The target is a ChrR-like cupin domain-containing protein from Pseudomonadota: MMTAIDRQHSGSHRIDTTLNDWQETGSPGFWMKPIFKDSQTGVSTALMKIDPGAYTPDHAHDQLEEIYVLDGDFYDAEHSYGPGHYCQRAIGAMHEAGSKGGCTMLLMYRR

The starting nanobody, numbered sequentially along its chain, is: QVQLVESGGGLVQPGRSLRLSCAASGYSLRRYIVAWYRQAPGKQRELVASITSKGTTYYADSVKGRFTISRDNGKNTVYLQMNSLKPEDTAVYYCNVFLFFQWGQGTQVTVSS

Here is the predicted structure of the unmutated complex.
């Protein structure tokens, strides 16, 4: 397995993400750890870390985006999200994101 | 399925220029943050440049002033203009959409005397 669980695995699968390195994304200060990816559908799950003060301007995704905050806070134009908060973005929804103090979250893309 | 295809790489002498292309099929890039990355042998993939849906750009310090990222939404393509190439720019270059997990084959850039 290169960087994430492939849908071809059967049964139950365990990953300890604390053993993996954070990978650069296309937005400075936004880091990612892939957990699961279905290359056929594009469905995926990853951890995301946002460095203190990082910000990415308006953008969209071609899949439903779900976010669950694990630690710290992040904001978009309308809300601030802290631990235990959930954000869902419809396919194609334009949004920005940033964090003052840093944040870690579970990030999921679905059909 | 979404596909991104990199092209435009090659072997060039130091000081010369190349223009890389990142073309998308199956969907429009208009609303996405698109980035170029590179990976030299034995090193981690690193971010080189990115461009937002509104045209705002970011560049790694190592390429600032030499590389220019741009987008042409009419051709559904993002470009990386690489000027004043140095041997340390030698790598496989990849493009990708922000937080997209699929990587293409990349395009090899070799800068050598």
């Amino acid at each position: 397995m290169m960087t994430a669980i492939d849908r071809q695995h059967s049964g139950s699968h365990r990953i300890d993400t604390t053993l993996n390195d954070w990978q650069e994304t296309g937005s400075p200060g936004f880091w990612m750890k892939p957990i699961f990816k279905d290359s056929q559908t594009g469905v995926s799950t990853a951890l995301m870390k946002i460095d203190p003060g990082a910000y990415t301007p308006d953008h969209a995704h071609d899949q439903l985006e779900e976010i669950y905050v694990l630690d710290g806070d992040f904001y978009d134009a309308e809300h601030s999200y802290g631990p235990g908060h959930y954000c869902q973005r419809a396919i194609g929804a334009m949004h920005e994101a940033g964090s003052k103090g840093g944040c870690t979250m579970l990030l999921m893309y679905r059909r | 399925q979404v596909q991104l295809v990199e092209s435009g790489g090659g072997l060039v002498q130091p000081g010369r220029s190349l223009r890389l292309s990142c073309a998308a099929s199956g969907y429009s890039l208009r609303r996405y943050i698109v980035a170029w990355y590179r990976q030299a042998p034995g090193k981690q993939r690193e971010l080189v440049a990115s461009i937002t849906s509104k045209g705002t750009t970011y560049y790694a310090d190592s390429v600032k002033g030499r590389f220019t990222i741009s987008r042409d939404n009419g051709k559904n393509t993002v470009y990386l203009q690489m000027n004043s190439l140095k041997p340390e720019d030698t790598a496989v270059y990849y493009c990708n959409v922000f937080l997209f997990f699929q990587w293409g084959q990349g395009t090899q850039v070799t800068v050598s005397s």

All structures and binding effects here are computed predictions that only experiments could confirm.

What happens when F98S and F101N replace two aromatic residues in the binder's CDR3? Phe98 lies against target Thr25, Gly26, Ser27, Phe30 and His59, and Phe101 against target Met32, Lys37, Ser44 and Ala46.

The mutant ranks far lower than the start, which remains the working design. No reliable binding pose emerges. Small polar side chains probably cannot cover the surfaces the rings buried, though neither mutation can be singled out.

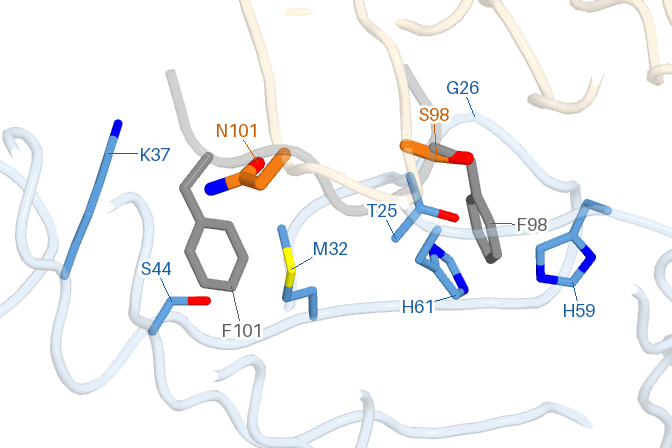
F98S and F101N are overlaid on the earlier pose near target Thr25, Met32, Lys37 and His59, with old side chains gray, new ones orange and target residues blue. Each close-up shows one of several predicted models, with close polar atoms joined by dashes; a bond that most other predictions lack is treated as absent in the text.

Does Y27N matter, given that Tyr27 in the binder's CDR1 makes no consistent contact with the target?

Predicted binding is much stronger, and this mutant becomes the working design. Asn27 only grazes target Asp62, but binder Val2 gains a backbone hydrogen bond to that aspartate, and binder Phe101 reaches target Thr45. Removing the bulky ring may let the nanobody settle more closely.

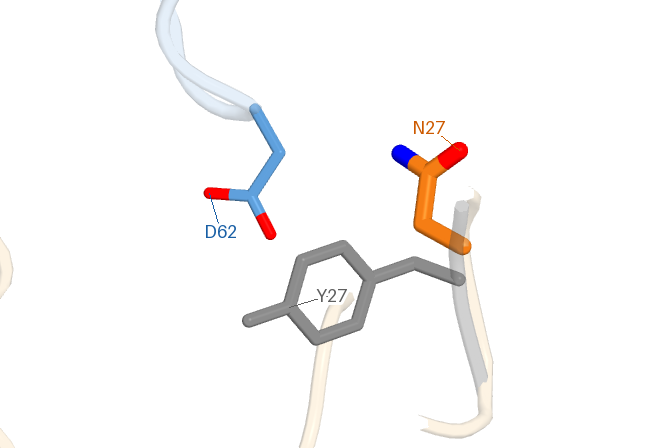
Y27N is shown beside target Asp62.

How do S50Y and L99K fare together? Binder Ser50 touches target Gly26 and hydrogen-bonds to its backbone, while Leu99 nestles among target Thr25, Met48, His61, Leu107 and Tyr109.

The pair is predicted to be highly deleterious, and the binder can no longer be placed with confidence. Tyrosine may crowd the target backbone, lysine may bury a charge in a largely nonpolar pocket, or both.

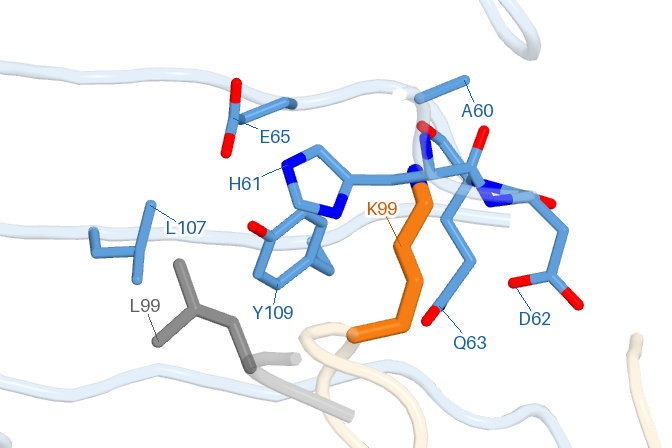
L99K is overlaid on the earlier pose near target His61, Glu65, Leu107 and Tyr109.

What follows from R31M and Y32N in CDR1? Binder Arg31 pairs backbone to backbone with target Ala60, rests on Ala60 and Met94, and hydrogen-bonds to the Gly92 backbone. Binder Tyr32 covers target Ala60, His61 and Asp62.

Predicted affinity is far lower, with no dependable pose. Losing arginine's polar tip or tyrosine's broad surface could be responsible.

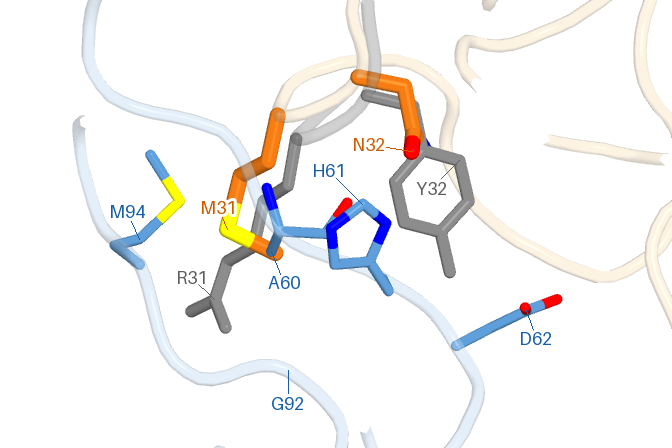
R31M and Y32N appear with target Ala60, His61, Asp62, Gly92 and Met94.

What if CDR1 takes Y32D and I33Q? Tyr32 lies along target Ala60 to Asp62, and Ile33 leans on target His59.

This mutant also ranks far lower, and its placement is uncertain. Aspartate might be repelled by target Asp62, while glutamine may be a poor substitute for isoleucine's nonpolar contact.

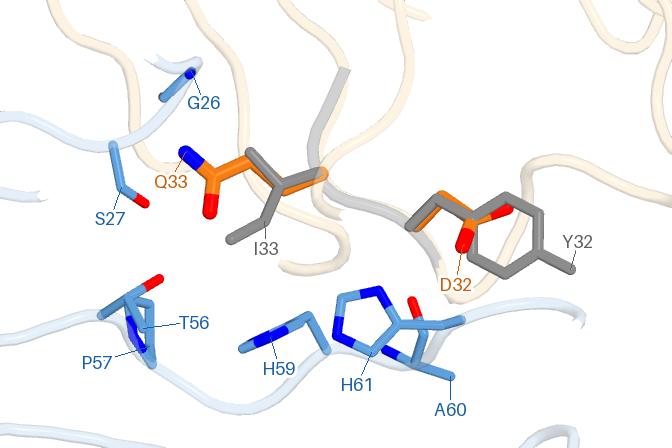
Y32D and I33Q are overlaid on the earlier pose near target His59, Ala60 and His61.

How does the binder respond to Y32S with T52A? Tyr32 still spans target Ala60 to Asp62, and Thr52 in CDR2 sits against target Pro57.

The combination is predicted to be beneficial and joins the working design. Ser32 and Ala52 merely brush target Ala60 and Pro57, respectively. Binder Leu47 gains contact with target Gly26, while hydrogen bonds from binder Val2 and Gln102 to target Asp62 and Ser39 disappear. These mostly reduced contacts do not explain the gain.

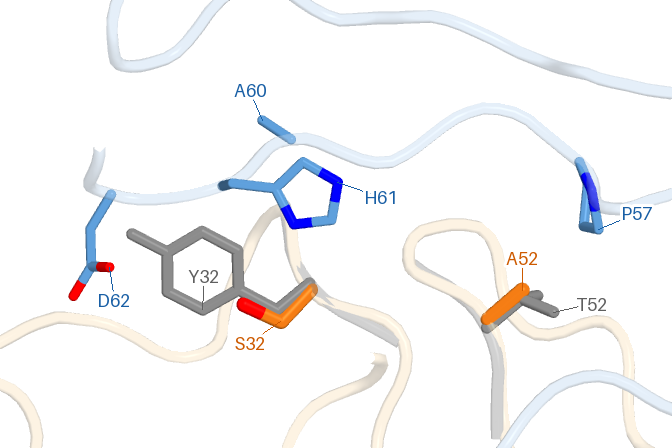
Y32S and T52A are drawn with target Pro57, Ala60, His61 and Asp62.

Where does a mutant with I33Y and K54R rank? Ile33 touches target His59, whereas Lys54 in CDR2 has no persistent contact in the working design.

It ranks far lower and yields no convincing complex. Because lysine to arginine is conservative, crowding by the tyrosine seems the likelier cause, but this pair cannot prove it.

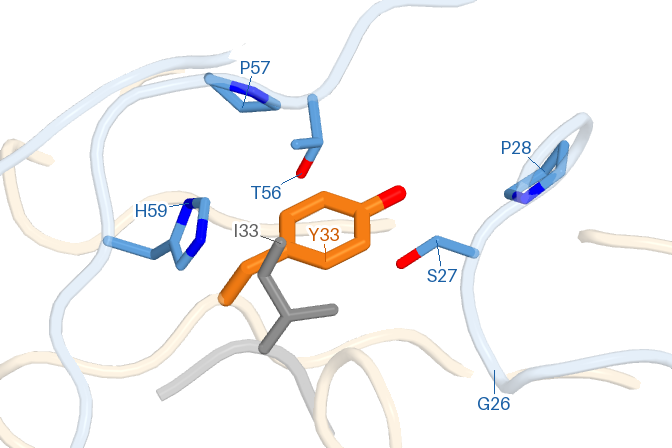
I33Y is shown among target Gly26, Ser27, Pro57 and His59.

What does F98H do alone? The binder's Phe98 ring fits between the target's Thr25 to Ser27 loop, Phe30 and His59.

Predicted binding is much weaker. His98 hydrogen-bonds to target Ser27 and His59 and touches Phe30 and Thr56, but leaves Thr25 and Gly26. Binder Gln44 also loses a hydrogen bond to target Asp21, and binder Leu99 its contact with target His61. The new bonds probably fail to repay the cost of burying a smaller, more polar ring.

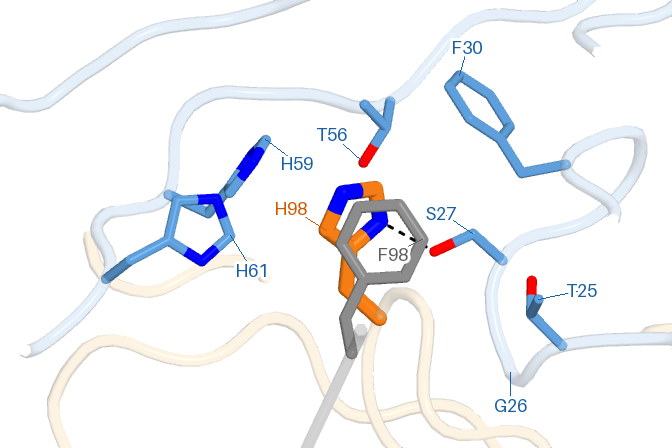
F98H appears with target Thr25, Ser27, Phe30, Thr56 and His59.

What is the effect of A52I, where the binder's alanine only skims target Pro57?

It is predicted to be harmful, although Ile52 makes fuller contact with that proline and binder Phe101 picks up target Pro34. The contacts offer no clear reason; perhaps a branched side chain hinders the seating of CDR2.

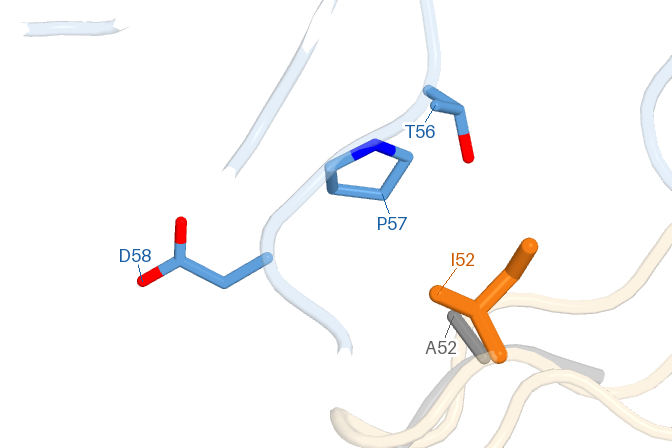
A52I is drawn beside target Thr56, Pro57 and Asp58.

How do Y58R and F100M affect the design? Tyr58 in CDR2 rests on target Pro28, and Phe100 in CDR3 lightly touches target Gln63.

The result is a much lower predicted affinity. Arg58 still meets the proline, but Met100 finds no stable partner. Binder Val2 regains its bond to target Asp62, while binder Gln44 and Leu47 lose target Asp21 and Gly26. Aromatic rings pair well with proline, so Y58R is a plausible cause, though F100M may contribute.

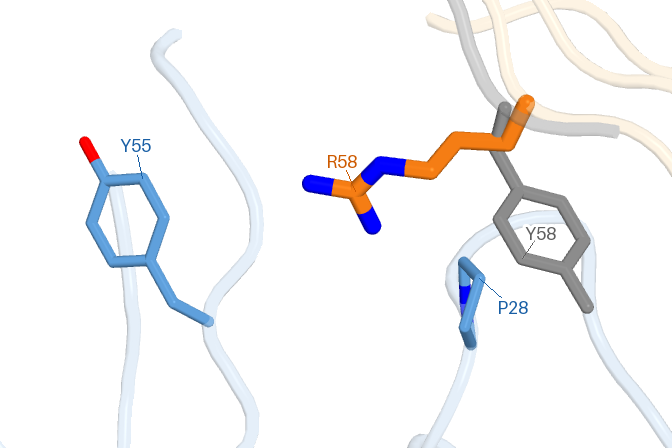
Y58R is shown with target Pro28 and Tyr55.

What comes of N27S, when the binder's Asn27 now hydrogen-bonds to target Asp62?

The mutation is predicted to be neutral, and asparagine stays. Ser27 makes only a glancing contact with the aspartate, which suggests that the hydrogen bond adds little.

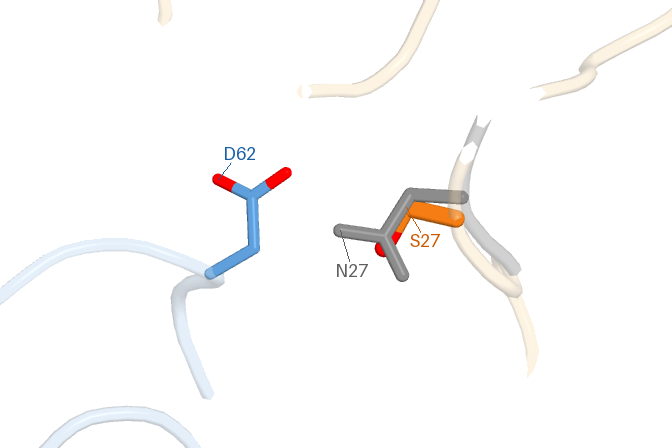
N27S appears next to target Asp62.

What about I33S with Q102Y? Binder Ile33 contacts target His59, and Gln102 in CDR3 lies against target Ser39.

Together they are predicted to be very harmful, leaving no trustworthy pose. Every mutant lacking Ile33 so far has fared badly, which points to that residue without isolating it.

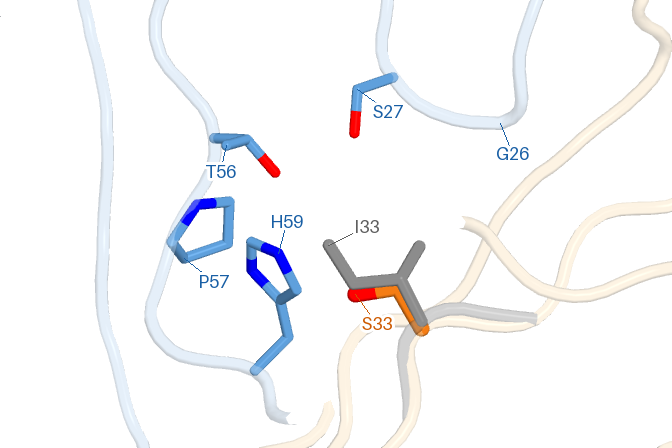
I33S is overlaid on the earlier pose near target Ser27, Pro57 and His59.

How do F101L and Q102L change the picture? Binder Phe101 currently touches target Met32, Ser44 and Ala46, and Gln102 touches target Ser39.

Predicted binding is stronger, so both enter the working design. Leu101 keeps target Met32 and Ser44 and trades Ala46 for Pro34 and Lys37. Leu102 contacts target Lys37 and Ser39, while binder Asn27 loses its hydrogen bond to target Asp62. The leucines may jointly suit this strand surface, including the nonpolar stem of the lysine.

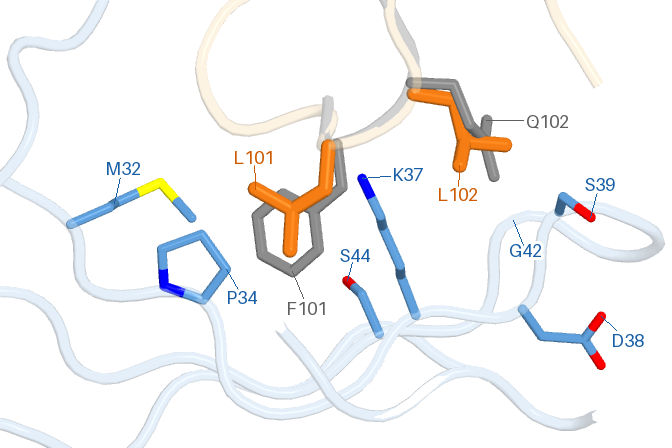
F101L and Q102L are drawn with target Met32, Pro34, Lys37, Ser39 and Ser44.

What does S50Y do by itself, replacing the CDR2 serine that hydrogen-bonds to the backbone of target Gly26?

The mutant ranks far lower and has no well-defined pose. Tyrosine here is therefore enough to cause a large drop without L99K, probably because it cannot fit so close to the target loop.

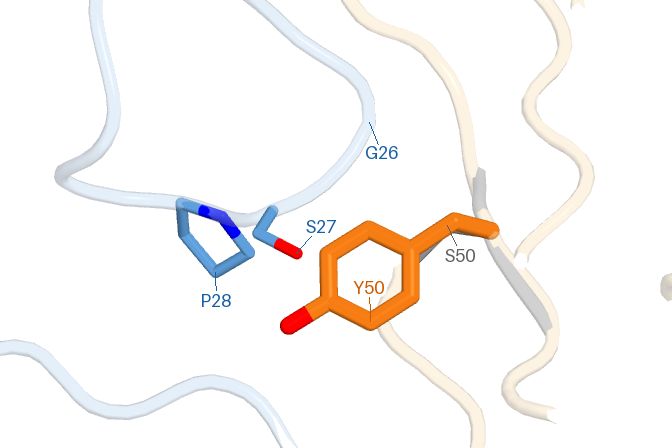
S50Y is overlaid on the earlier pose near target Gly26, Ser27 and Pro28.

How does the pair I33P and L99A perform? Binder Ile33 leans on target His59, and Leu99 sits among target Thr25, Met32, Met48, His61, Leu107 and Tyr109.

Predicted affinity is far lower, and no credible complex forms in the model. Proline removes a backbone hydrogen-bond donor and may distort CDR1, while alanine would likely leave the pocket underfilled.

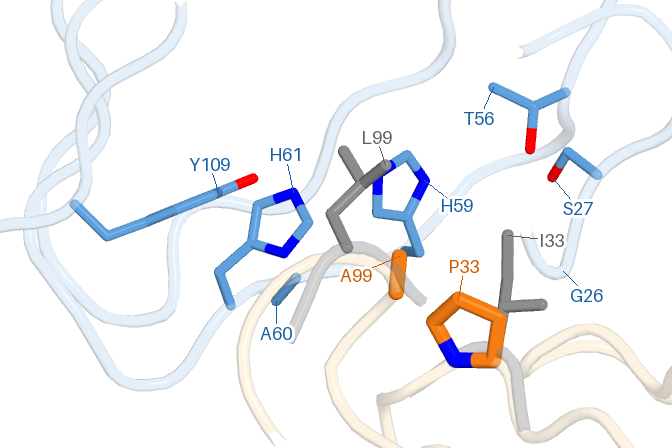
I33P and L99A are overlaid on the earlier pose near target His59, His61 and Tyr109.

What happens if N27Y restores the starting residue in this setting, where binder Asn27 rests against target Asp62?

The reversal is predicted to be deleterious. Tyr27 touches the aspartate and hydrogen-bonds to its backbone, and binder Phe100 gains target Gln63. However, binder Gln1 loses a hydrogen bond to the backbone of target Ser39, and binder Leu99 loses target His61. Accommodating the ring may shift the binder at a cost elsewhere.

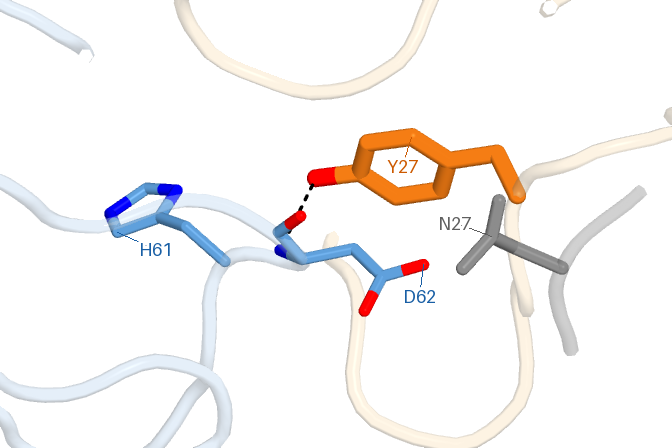
N27Y is shown with target His61 and Asp62.

Does R31K make a difference? Binder Arg31 contacts target Ala60, Gly92 and Met94, hydrogen-bonding to the backbones of the first two.

The swap is predicted to be harmless but brings no gain, so arginine remains. Lys31 keeps the backbone pairing and the contacts with target Ala60 and Met94 but loses Gly92, while binder Asn27 regains its bond to target Asp62. Either long, positively charged side chain seems adequate.

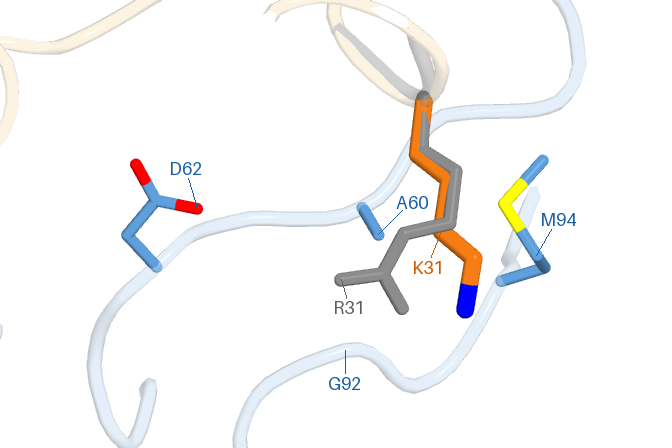
R31K appears with target Ala60, Asp62, Gly92 and Met94.

What does L99H do in the pocket where binder Leu99 meets target Thr25, Met32, Met48, His61, Leu107 and Tyr109?

It makes predicted binding much weaker. His99 retains all those neighbors except Thr25 and hydrogen-bonds to target His61 and Tyr109. Binder Asn27 also bonds to target Asp62, and binder Phe98 reaches target Met48. As at position 98, stripping water from histidine probably costs more than its hydrogen bonds return.

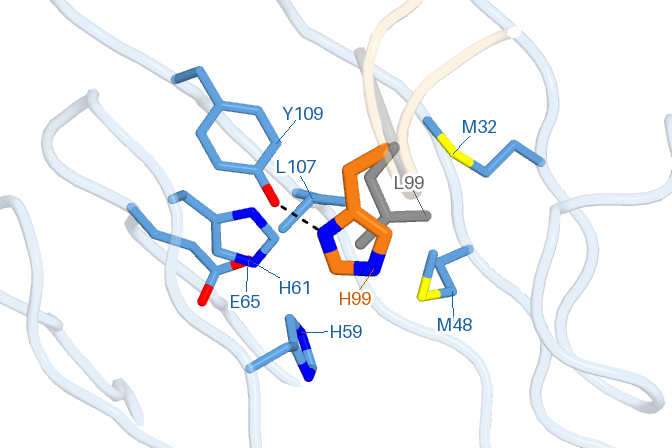
L99H is drawn among target Met32, Met48, His61, Leu107 and Tyr109.

The best design overall carries Y27N, Y32S, T52A, F101L and Q102L. It ranks far higher than the start and has a confidently predicted interface: QVQLVESGGGLVQPGRSLRLSCAASGNSLRRSIVAWYRQAPGKQRELVASIASKGTTYYADSVKGRFTISRDNGKNTVYLQMNSLKPEDTAVYYCNVFLFLLWGQGTQVTVSS

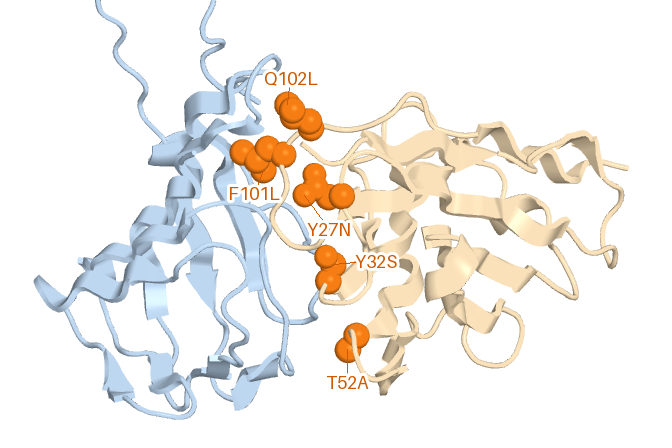
The whole final complex shows the target in pale blue and the binder in pale orange, with side chains that differ from the start as orange spheres.

Against this target, the predictions favor a nonpolar CDR3. Binder Phe98 fits by target Phe30 and His59, Leu99 fills the pocket around target Met48, Leu107 and Tyr109, and Leu101 and Leu102, supported only as a pair, lie along target Lys37. Binder Ser50 supplies a small hydrogen-bonding group at target Gly26, and either arginine or lysine at binder position 31 serves at target Ala60 and Met94. Binder Ile33 on target His59 and binder Tyr58 on target Pro28 look worth keeping, although that evidence comes from double mutants.

Elsewhere on the binder, the predictions favor compact side chains: asparagine or serine at 27, and serine at 32 together with alanine at 52. They argue against tyrosine at 27 or 50, isoleucine at 52, and polar replacements at 98 or 99, even ones that add hydrogen bonds.